The target is a PadR N-terminal domain-containing transcription regulator from Pyrodictiaceae.

Target sequence: MASQALEMRARYMVLLLLAEGPKTGYELIKRIRSALGEVGAAASPGTVYPVLRSLEEEGFIEASEEPHGARQRKVYRITRRGLEQLLRMVNRGLHVIEAAIRLHIDAARGLARVEPGGELRPLLEETVERLERIEELTESLIEALRGILAAVPTA

Starting minibinder sequence: SDLLKEFGVDPDDPNNHAKVFIFFLDVLFYIYNQGYEKEAEAFIRLFRETGGDPRALADFFEEFLRRHQ

Folding the sequences together gives this model.
Amino acid sequence: MASQALEMRARYMVLLLLAEGPKTGYELIKRIRSALGEVGAAASPGTVYPVLRSLEEEGFIEASEEPHGARQRKVYRITRRGLEQLLRMVNRGLHVIEAAIRLHIDAARGLARVEPGGELRPLLEETVERLERIEELTESLIEALRGILAAVPTA
Amino acid sequence: SDLLKEFGVDPDDPNNHAKVFIFFLDVLFYIYNQGYEKEAEAFIRLFRETGGDPRALADFFEEFLRRHQ
Repeated sequence: MASQALEMRARYMVLLLLAEGPKTGYELIKRIRSALGEVGAAASPGTVYPVLRSLEEEGFIEASEEPHGARQRKVYRITRRGLEQLLRMVNRGLHVIEAAIRLHIDAARGLARVEPGGELRPLLEETVERLERIEELTESLIEALRGILAAVPTA
Repeated sequence: SDLLKEFGVDPDDPNNHAKVFIFFLDVLFYIYNQGYEKEAEAFIRLFRETGGDPRALADFFEEFLRRHQ
């Protein structure tokens, strides 16, 4: 109940990672930790496997047993229903990113009004450089999505 | 509140701003994914009005969960 927002984030991360291709639960846990750093440190078997079970029950992912050396391993993959759900969640995640950017724009405008001192120059330069890199990544995402959109039939 | 503790947010830590912002983003993502766009906009306004007060944010989300069970 109280952790529903954390579960929602875990659901989103699992679907994003499975859109890359099938993965084991172990691989998913590792990838979530790697992708989120400190905020991903809570990714564990106890938090991720209940999410996998829920997604499977909803039909967003499916599992199969696959050979791995002399053993079997459980491999998860995203379904078509899962890809459709993921697209809706991506749109919602972009709404969150947009809200975050607007809040940062407000802060930057406030900082400009108080005319900050020169001691902030290195931090401001670092911040601008980071934003320029994020801009490059965003353009790559737009290009990828436009390519997908061009392949979708018009009504 | 218990919500803040689950997200690793100590409301009395003067250096909690990044954790509070991540908490805000996680809750906003949840509200949007539940389809409550008007409530998400209200939550953004609350963030602006309170300067990201973690207790106010947590209270809003607890009430949201109570209302939309």

All structures and binding changes described here are computed predictions, not measurements.

## Design 1: I22V and F29Y

With I22V and F29Y, the modelled complex seems more loosely bound. Both edits lie in binder helix 2. V22 still meets target V39, while Y29 keeps the phenylalanine's contacts with target M8, Y12, R92, G93 and V96 and hydrogen-bonds to the backbone of target M89. Burying a hydroxyl may cost more than that bond returns, or the smaller valine may fit less snugly. The starting design remains the running best.

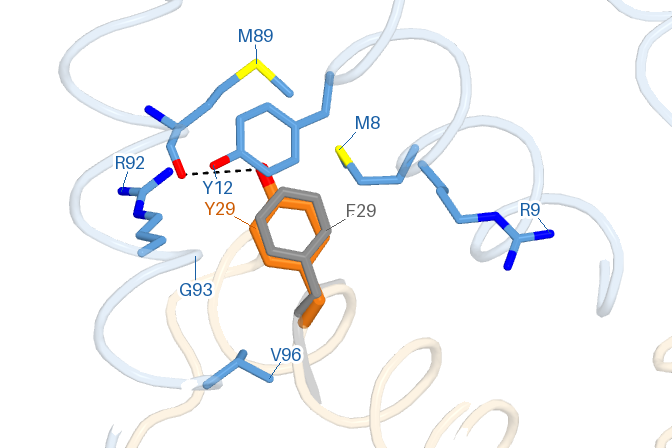
F29Y beside target M8, Y12, M89 and V96, with the old side chain gray, the new one orange and target residues blue. Throughout, dashed lines are the polar contacts of just the one model drawn; only those that persist from model to model count as bonds in the text.

## Design 2: F24M and R48Y

If F24M and R48Y are introduced, binding is predicted to weaken sharply, and the model cannot place the binder reliably. Both original residues lie against target L103, and R48, in helix 3, also forms a salt bridge with target D106. Tyrosine cannot supply that charge, and methionine replaces a rigid ring with a flexible chain.

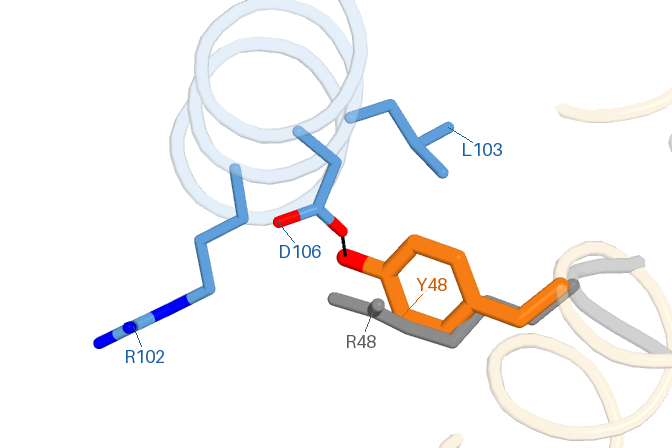
R48Y with target R102, L103 and D106.

## Design 3: F29V and R48K

The F29V/R48K mutant looks like a large step backward in predicted binding, with no dependable pose. Valine is probably too short to span the surface that F29 covers between target M8 and V96. Lysine keeps the charge of R48, though not its reach or branched hydrogen-bonding group, so either edit could be responsible.

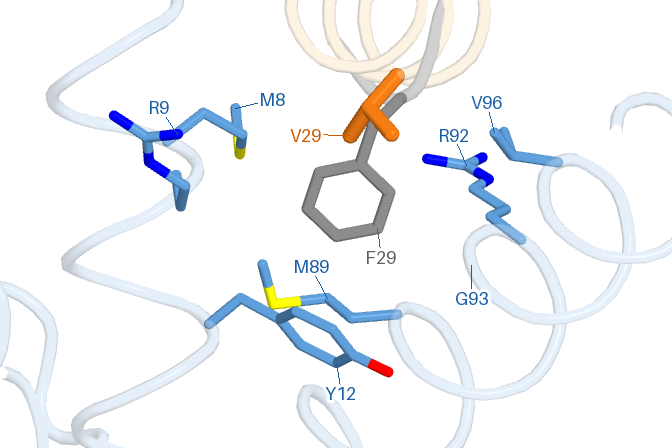
F29V with target M8, Y12, M89, R92 and V96.

## Design 4: D26R and R48N

D26R and R48N render the binder far less potent in the prediction and leave its placement uncertain. Together they remove the binder's side of both salt bridges. Arginine puts a positive charge where D26 pairs with target R9, and neutral asparagine cannot form an ion pair with target D106.

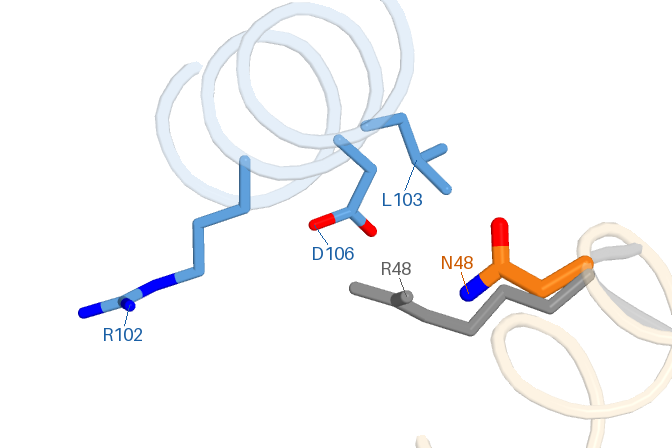
R48N, laid onto the earlier design's pose, with target R102, L103 and D106.

## Design 5: F7L and Y30W

With F7L and Y30W, the computed complex seems less tightly bound. In helix 1, binder residue 7 shifts from target L6 to A2. Y30 hydrogen-bonds to target Q4 and rests against Q4, A5 and M8, whereas W30 retains only M8.

Elsewhere, binder E6 loses its hydrogen bond to the backbone of target S3, binder R48 leaves target L103, and binder F61 moves from target A5 to M1. These changes suggest a poorer fit, especially around the target's N-terminus.

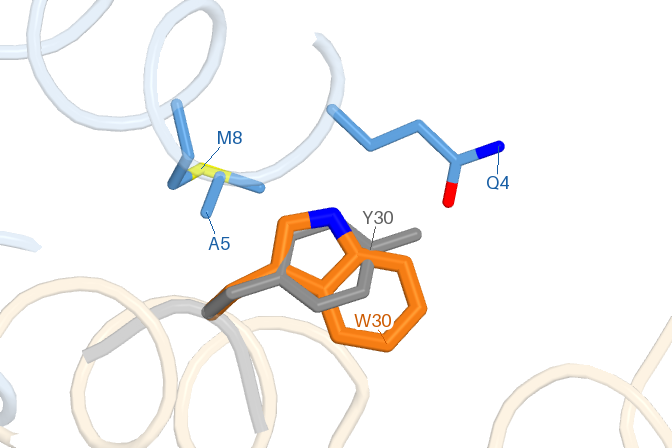
Y30W with target Q4, A5 and M8.

## Design 6: E6D and D26F

If E6D and D26F are introduced, binding is expected to fall steeply, and no credible complex emerges. The shorter aspartate may miss the backbone of target S3, which E6 reaches. Phenylalanine at binder position 26 removes the counter-charge for target R9.

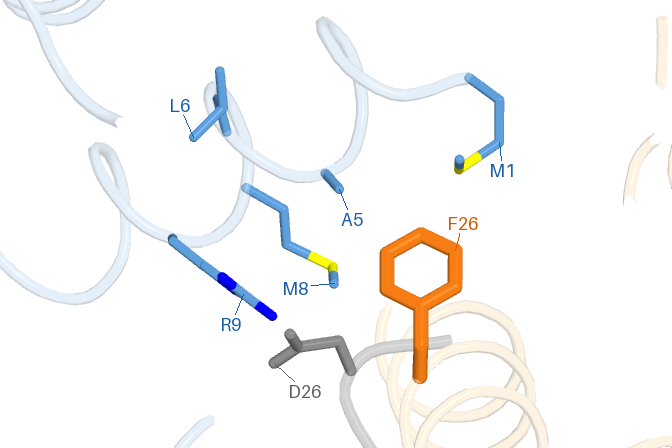
D26F with target A5, L6, M8 and R9.

## Design 7: E6L, Y30F and N33L

The E6L/Y30F/N33L mutant looks like a step backward in predicted binding. The new leucine at binder position 6 touches target L6, giving up the contact with A2 and the hydrogen bond to S3. F30 keeps the tyrosine's neighbours and adds target M1, but cannot hydrogen-bond to Q4. L33 meets target M8, M89 and R92, as asparagine does.

Binder L65 gains target A2, while binder Y32 loses target R92. The added nonpolar contact apparently fails to compensate for the lost hydrogen bonds.

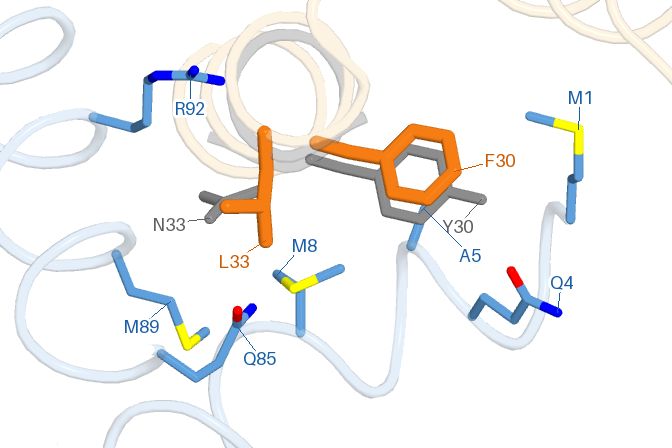
Y30F and N33L with target M1, Q4, A5, M8, M89 and R92.

## Design 8: D26F, N33L and Q34F

D26F, N33L and Q34F render the binder much less potent in the model, which finds no convincing arrangement. The original Q34 only grazes target M8, and L33 is compatible with a bound pose in design 7. Suspicion therefore falls on the lost salt bridge to target R9, although the added bulk of F34 may contribute.

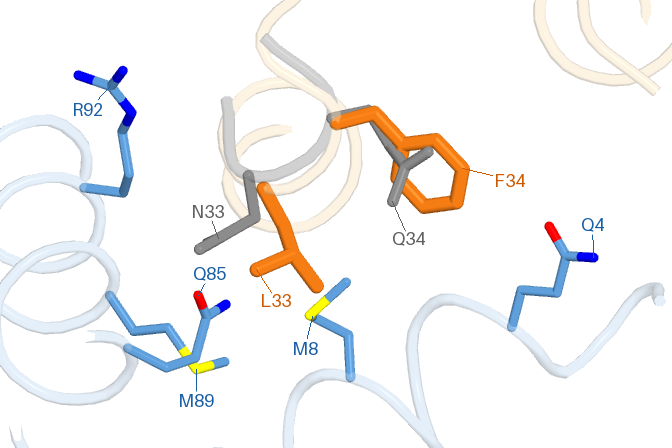
N33L and Q34F, laid onto the earlier design's pose, with target Q4, M8, M89 and R92.

## Design 9: F29W and Y30E

With F29W and Y30E, the predicted complex seems far looser and its geometry is unresolved. Tryptophan may be too large for the space that F29 fills beside target Y12, G93 and V96. Glutamate replaces the ring lying across target A5 and M8 with a charge poorly suited to those nonpolar side chains.

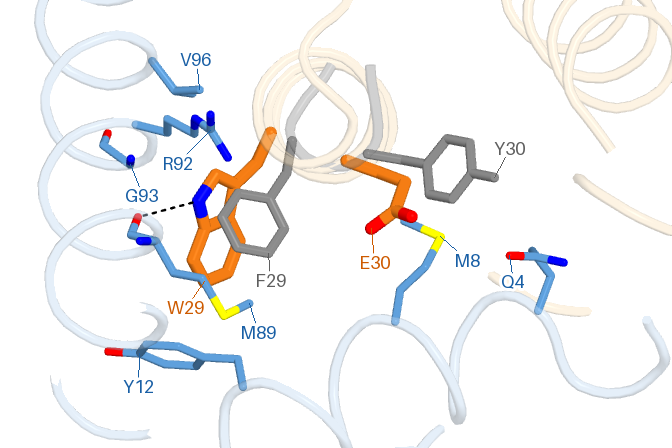
F29W and Y30E with target Q4, M8, Y12, G93 and V96.

## Design 10: Y30E and N33D

If Y30E and N33D are introduced, predicted binding drops markedly and the binder has no well-defined position. Both original residues touch target M8, so the edits bring two carboxylates towards a hydrophobic side chain. Any attraction between D33 and target R92 appears insufficient to offset this.

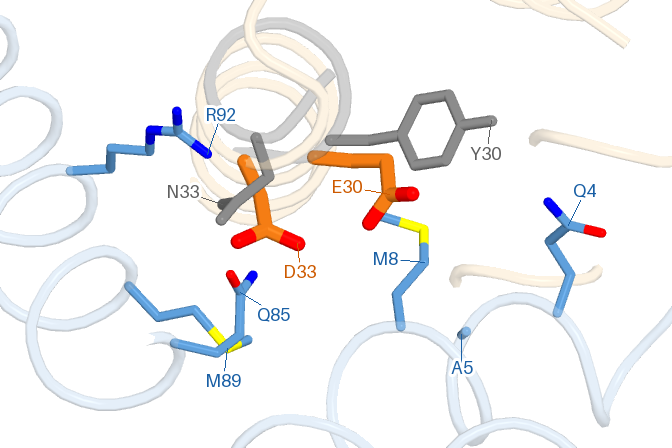
Y30E and N33D with target Q4, A5, M8, M89 and R92.

## Design 11: D26F, Y30L and N33Q

The D26F/Y30L/N33Q mutant looks like a major setback in predicted binding, without a trustworthy pose. It gives up both the charge facing target R9 and the hydroxyl-bearing ring facing target Q4. N33Q simply lengthens an amide side chain, and its effect cannot be separated from these more drastic changes.

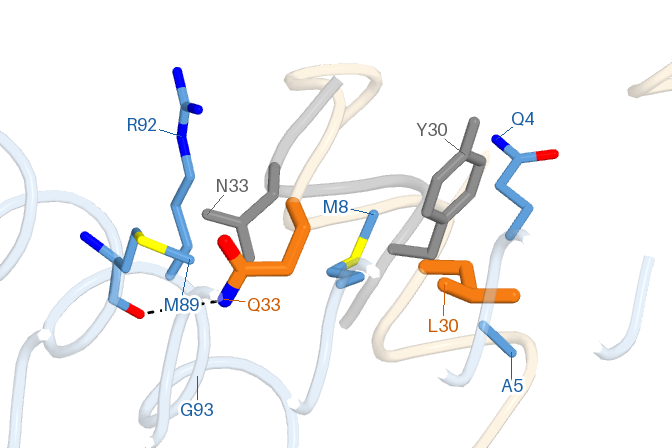
Y30L and N33Q with target Q4, A5, M8, M89 and R92.

## Design 12: Y32A and N33W

Y32A and N33W render the binder far less potent by prediction, and its docking becomes uncertain. Alanine removes the ring that covers target R92, H95 and V96. Next to it, tryptophan may crowd the site between target M8, M89 and R92 that accommodates the small asparagine.

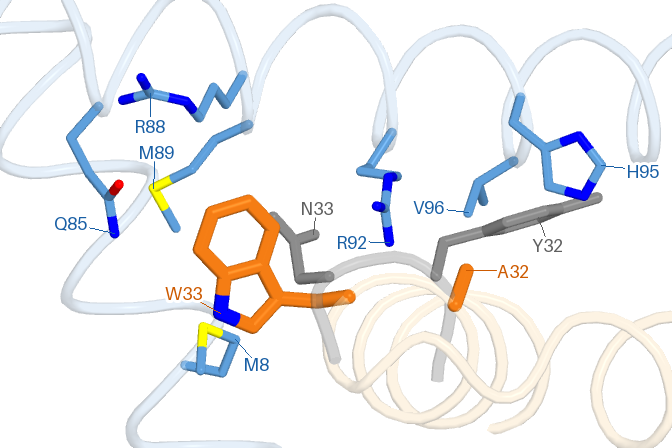
Y32A and N33W with target M8, M89, R92, H95 and V96.

## Design 13: L3F and Y30R

With L3F and Y30R, the modelled complex seems much more loosely bound and adopts no reliable structure. Binder L3 touches only target A2, whereas Y30 engages Q4, A5 and M8. Exchanging that ring for a flexible, charged chain is the likelier cause, but L3F may also matter.

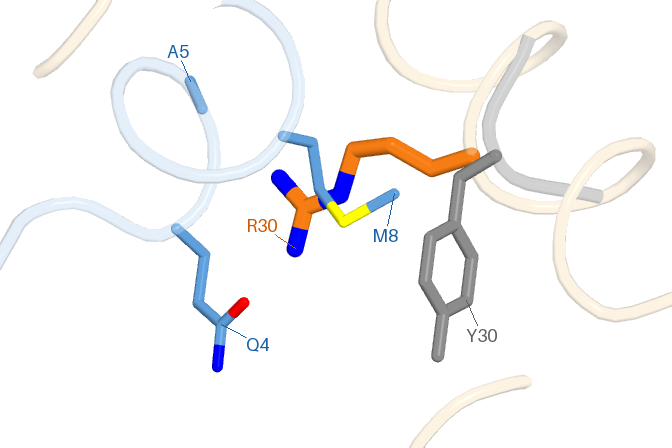
Y30R with target Q4, A5 and M8.

## Design 14: L25F, D26F and Y30S

If L25F, D26F and Y30S are introduced, binding is predicted to weaken greatly, with the pose again in doubt. All three alter the contact face of helix 2. F25 adds bulk where leucine meets target V96, F26 cannot form the salt bridge with target R9, and S30 keeps a hydroxyl but loses the ring that carries it to target Q4.

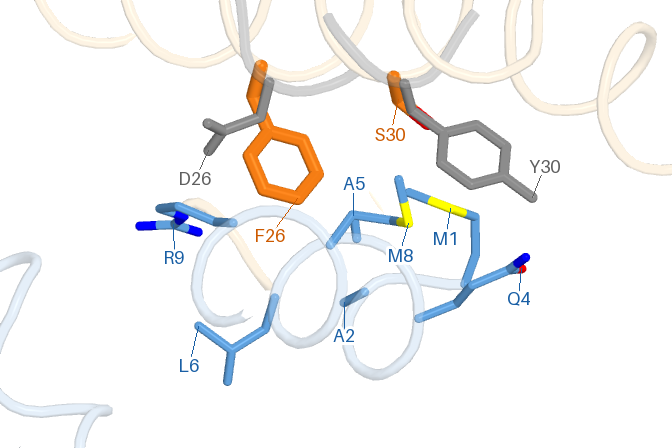
D26F and Y30S with target Q4, A5, M8 and R9.

## Design 15: F7W and E37F

The F7W/E37F mutant looks like an improvement in predicted binding. W7 keeps the contact with target L6 and extends to A5. In helix 3, E37 has no persistent partner, whereas F37 lies against target R92 and H95, whose flat side-chain groups suit an aromatic ring. Both edits plausibly enlarge the interface while sparing its existing polar bonds, though their shares are unknown. Both are carried forward in the new running best.

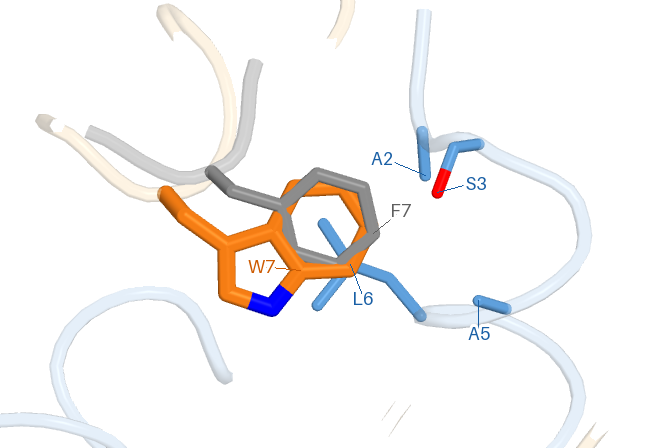
F7W with target A2, S3, A5 and L6.

## Design 16: E6D, F29L and Y30N

E6D, F29L and Y30N render the binder much less potent than the running best in the prediction, and no clear binding mode remains. Position 6 is shortened opposite target S3, and helix 2 loses two adjacent rings that both touch target M8. Leucine preserves hydrophobicity and asparagine can hydrogen-bond, but neither is likely to cover as much surface.

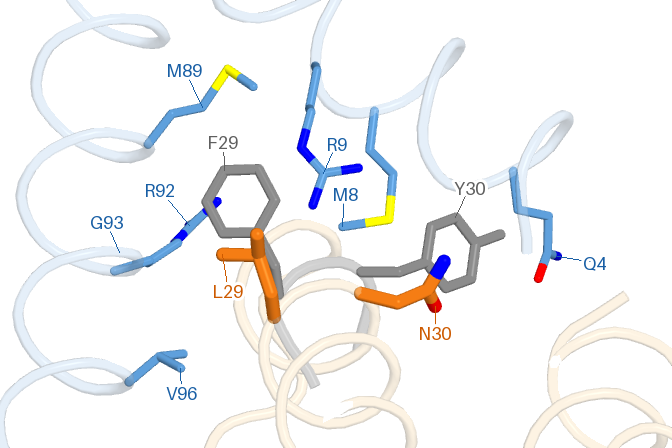
F29L and Y30N with target Q4, M8, M89, R92 and V96.

## Design 17: F21W, N33Q and Y36K

With F21W, N33Q and Y36K, the computed complex seems more tightly bound. W21 retains target A100 and H104 and adds L103. In the running best, N33 touches target M8 and R92. The longer Q33 rests against M8 and M89, hydrogen-bonds to the backbone of M89, and bonds to R92 through its own backbone. Binder loop residue 36 makes no lasting contact before or after.

Binder F29 loses target M89 and R92, and binder Y32 loses a backbone hydrogen bond to R92, but the gains appear to outweigh these losses. The presence of N33Q here suggests that design 11 suffers mainly from its other edits. All three edits are carried forward in the new running best.

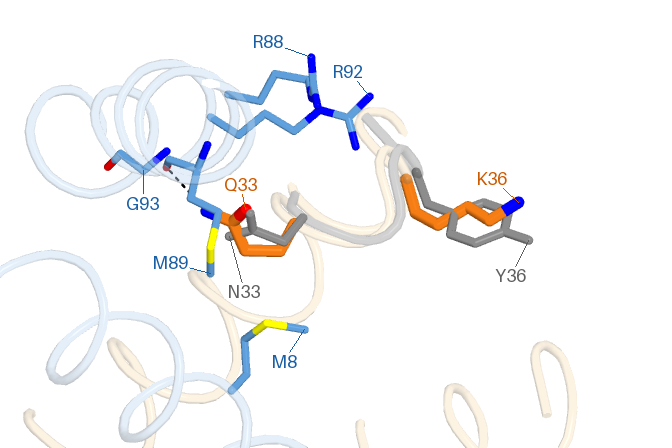
N33Q and Y36K with target M8, R88, M89 and R92.

## Design 18: L3F and F61P

If L3F and F61P are introduced, binding is expected to weaken substantially, and the model settles on no firm pose. Binder L3 now only brushes target S3, while binder F61 lies against target A5. Proline removes that ring and probably disrupts helix 4, although L3F also appears in the much weaker prediction for design 13. The running best is unchanged.

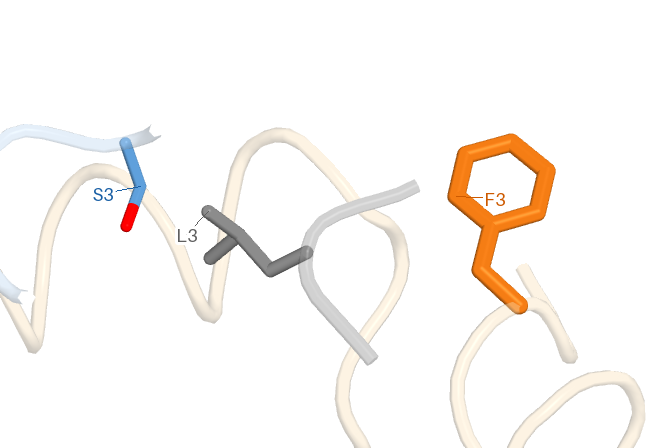
L3F, laid onto the earlier design's pose, with target S3.

## What the predictions favor

The best design overall is design 17, which carries F7W, F21W, N33Q, Y36K and E37F. It has a confidently modelled interface and is predicted to bind far better than the starting design.

Final sequence: SDLLKEWGVDPDDPNNHAKVWIFFLDVLFYIYQQGKFKEAEAFIRLFRETGGDPRALADFFEEFLRRHQ

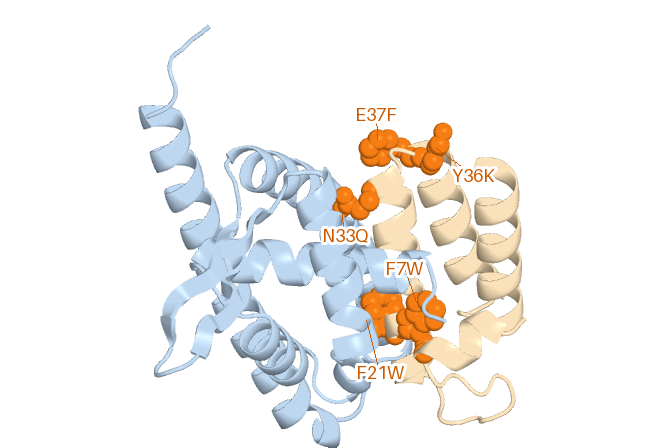
The whole final complex, with the target pale blue, the binder pale orange and side chains that differ from the start as orange spheres.

Because every design combines edits, the preferences at single positions remain inferences. The predictions favor a hydrophobic face on binder helix 2, with L25, L28, F29 and Y32 around target V96, and F24 joining F47 of helix 3 at target L103. Phenylalanine appears best sized for position 29. Position 30 favors tyrosine, which offers a ring to target A5 and M8 and a hydrogen bond to Q4. Designs with other aromatics there lose less than those with non-aromatic residues.

The favored polar contacts are an acid at binder position 26 for target R9, arginine at 48 for target D106, and glutamate at 6 for target S3. Every design altering 26 or 48 is predicted to bind far more weakly. Gains accompany large aromatics at binder positions 7, 21 and 37, facing target L6, L103 and H95 respectively, and glutamine at 33, reaching the backbone of target M89.

The changes to avoid are removing either salt bridge, resizing F29, stripping the rings from 30 or 32, placing charges against target M8, and putting proline into helix 4. The predictions favor keeping these central contacts intact and extending the interface at its edges.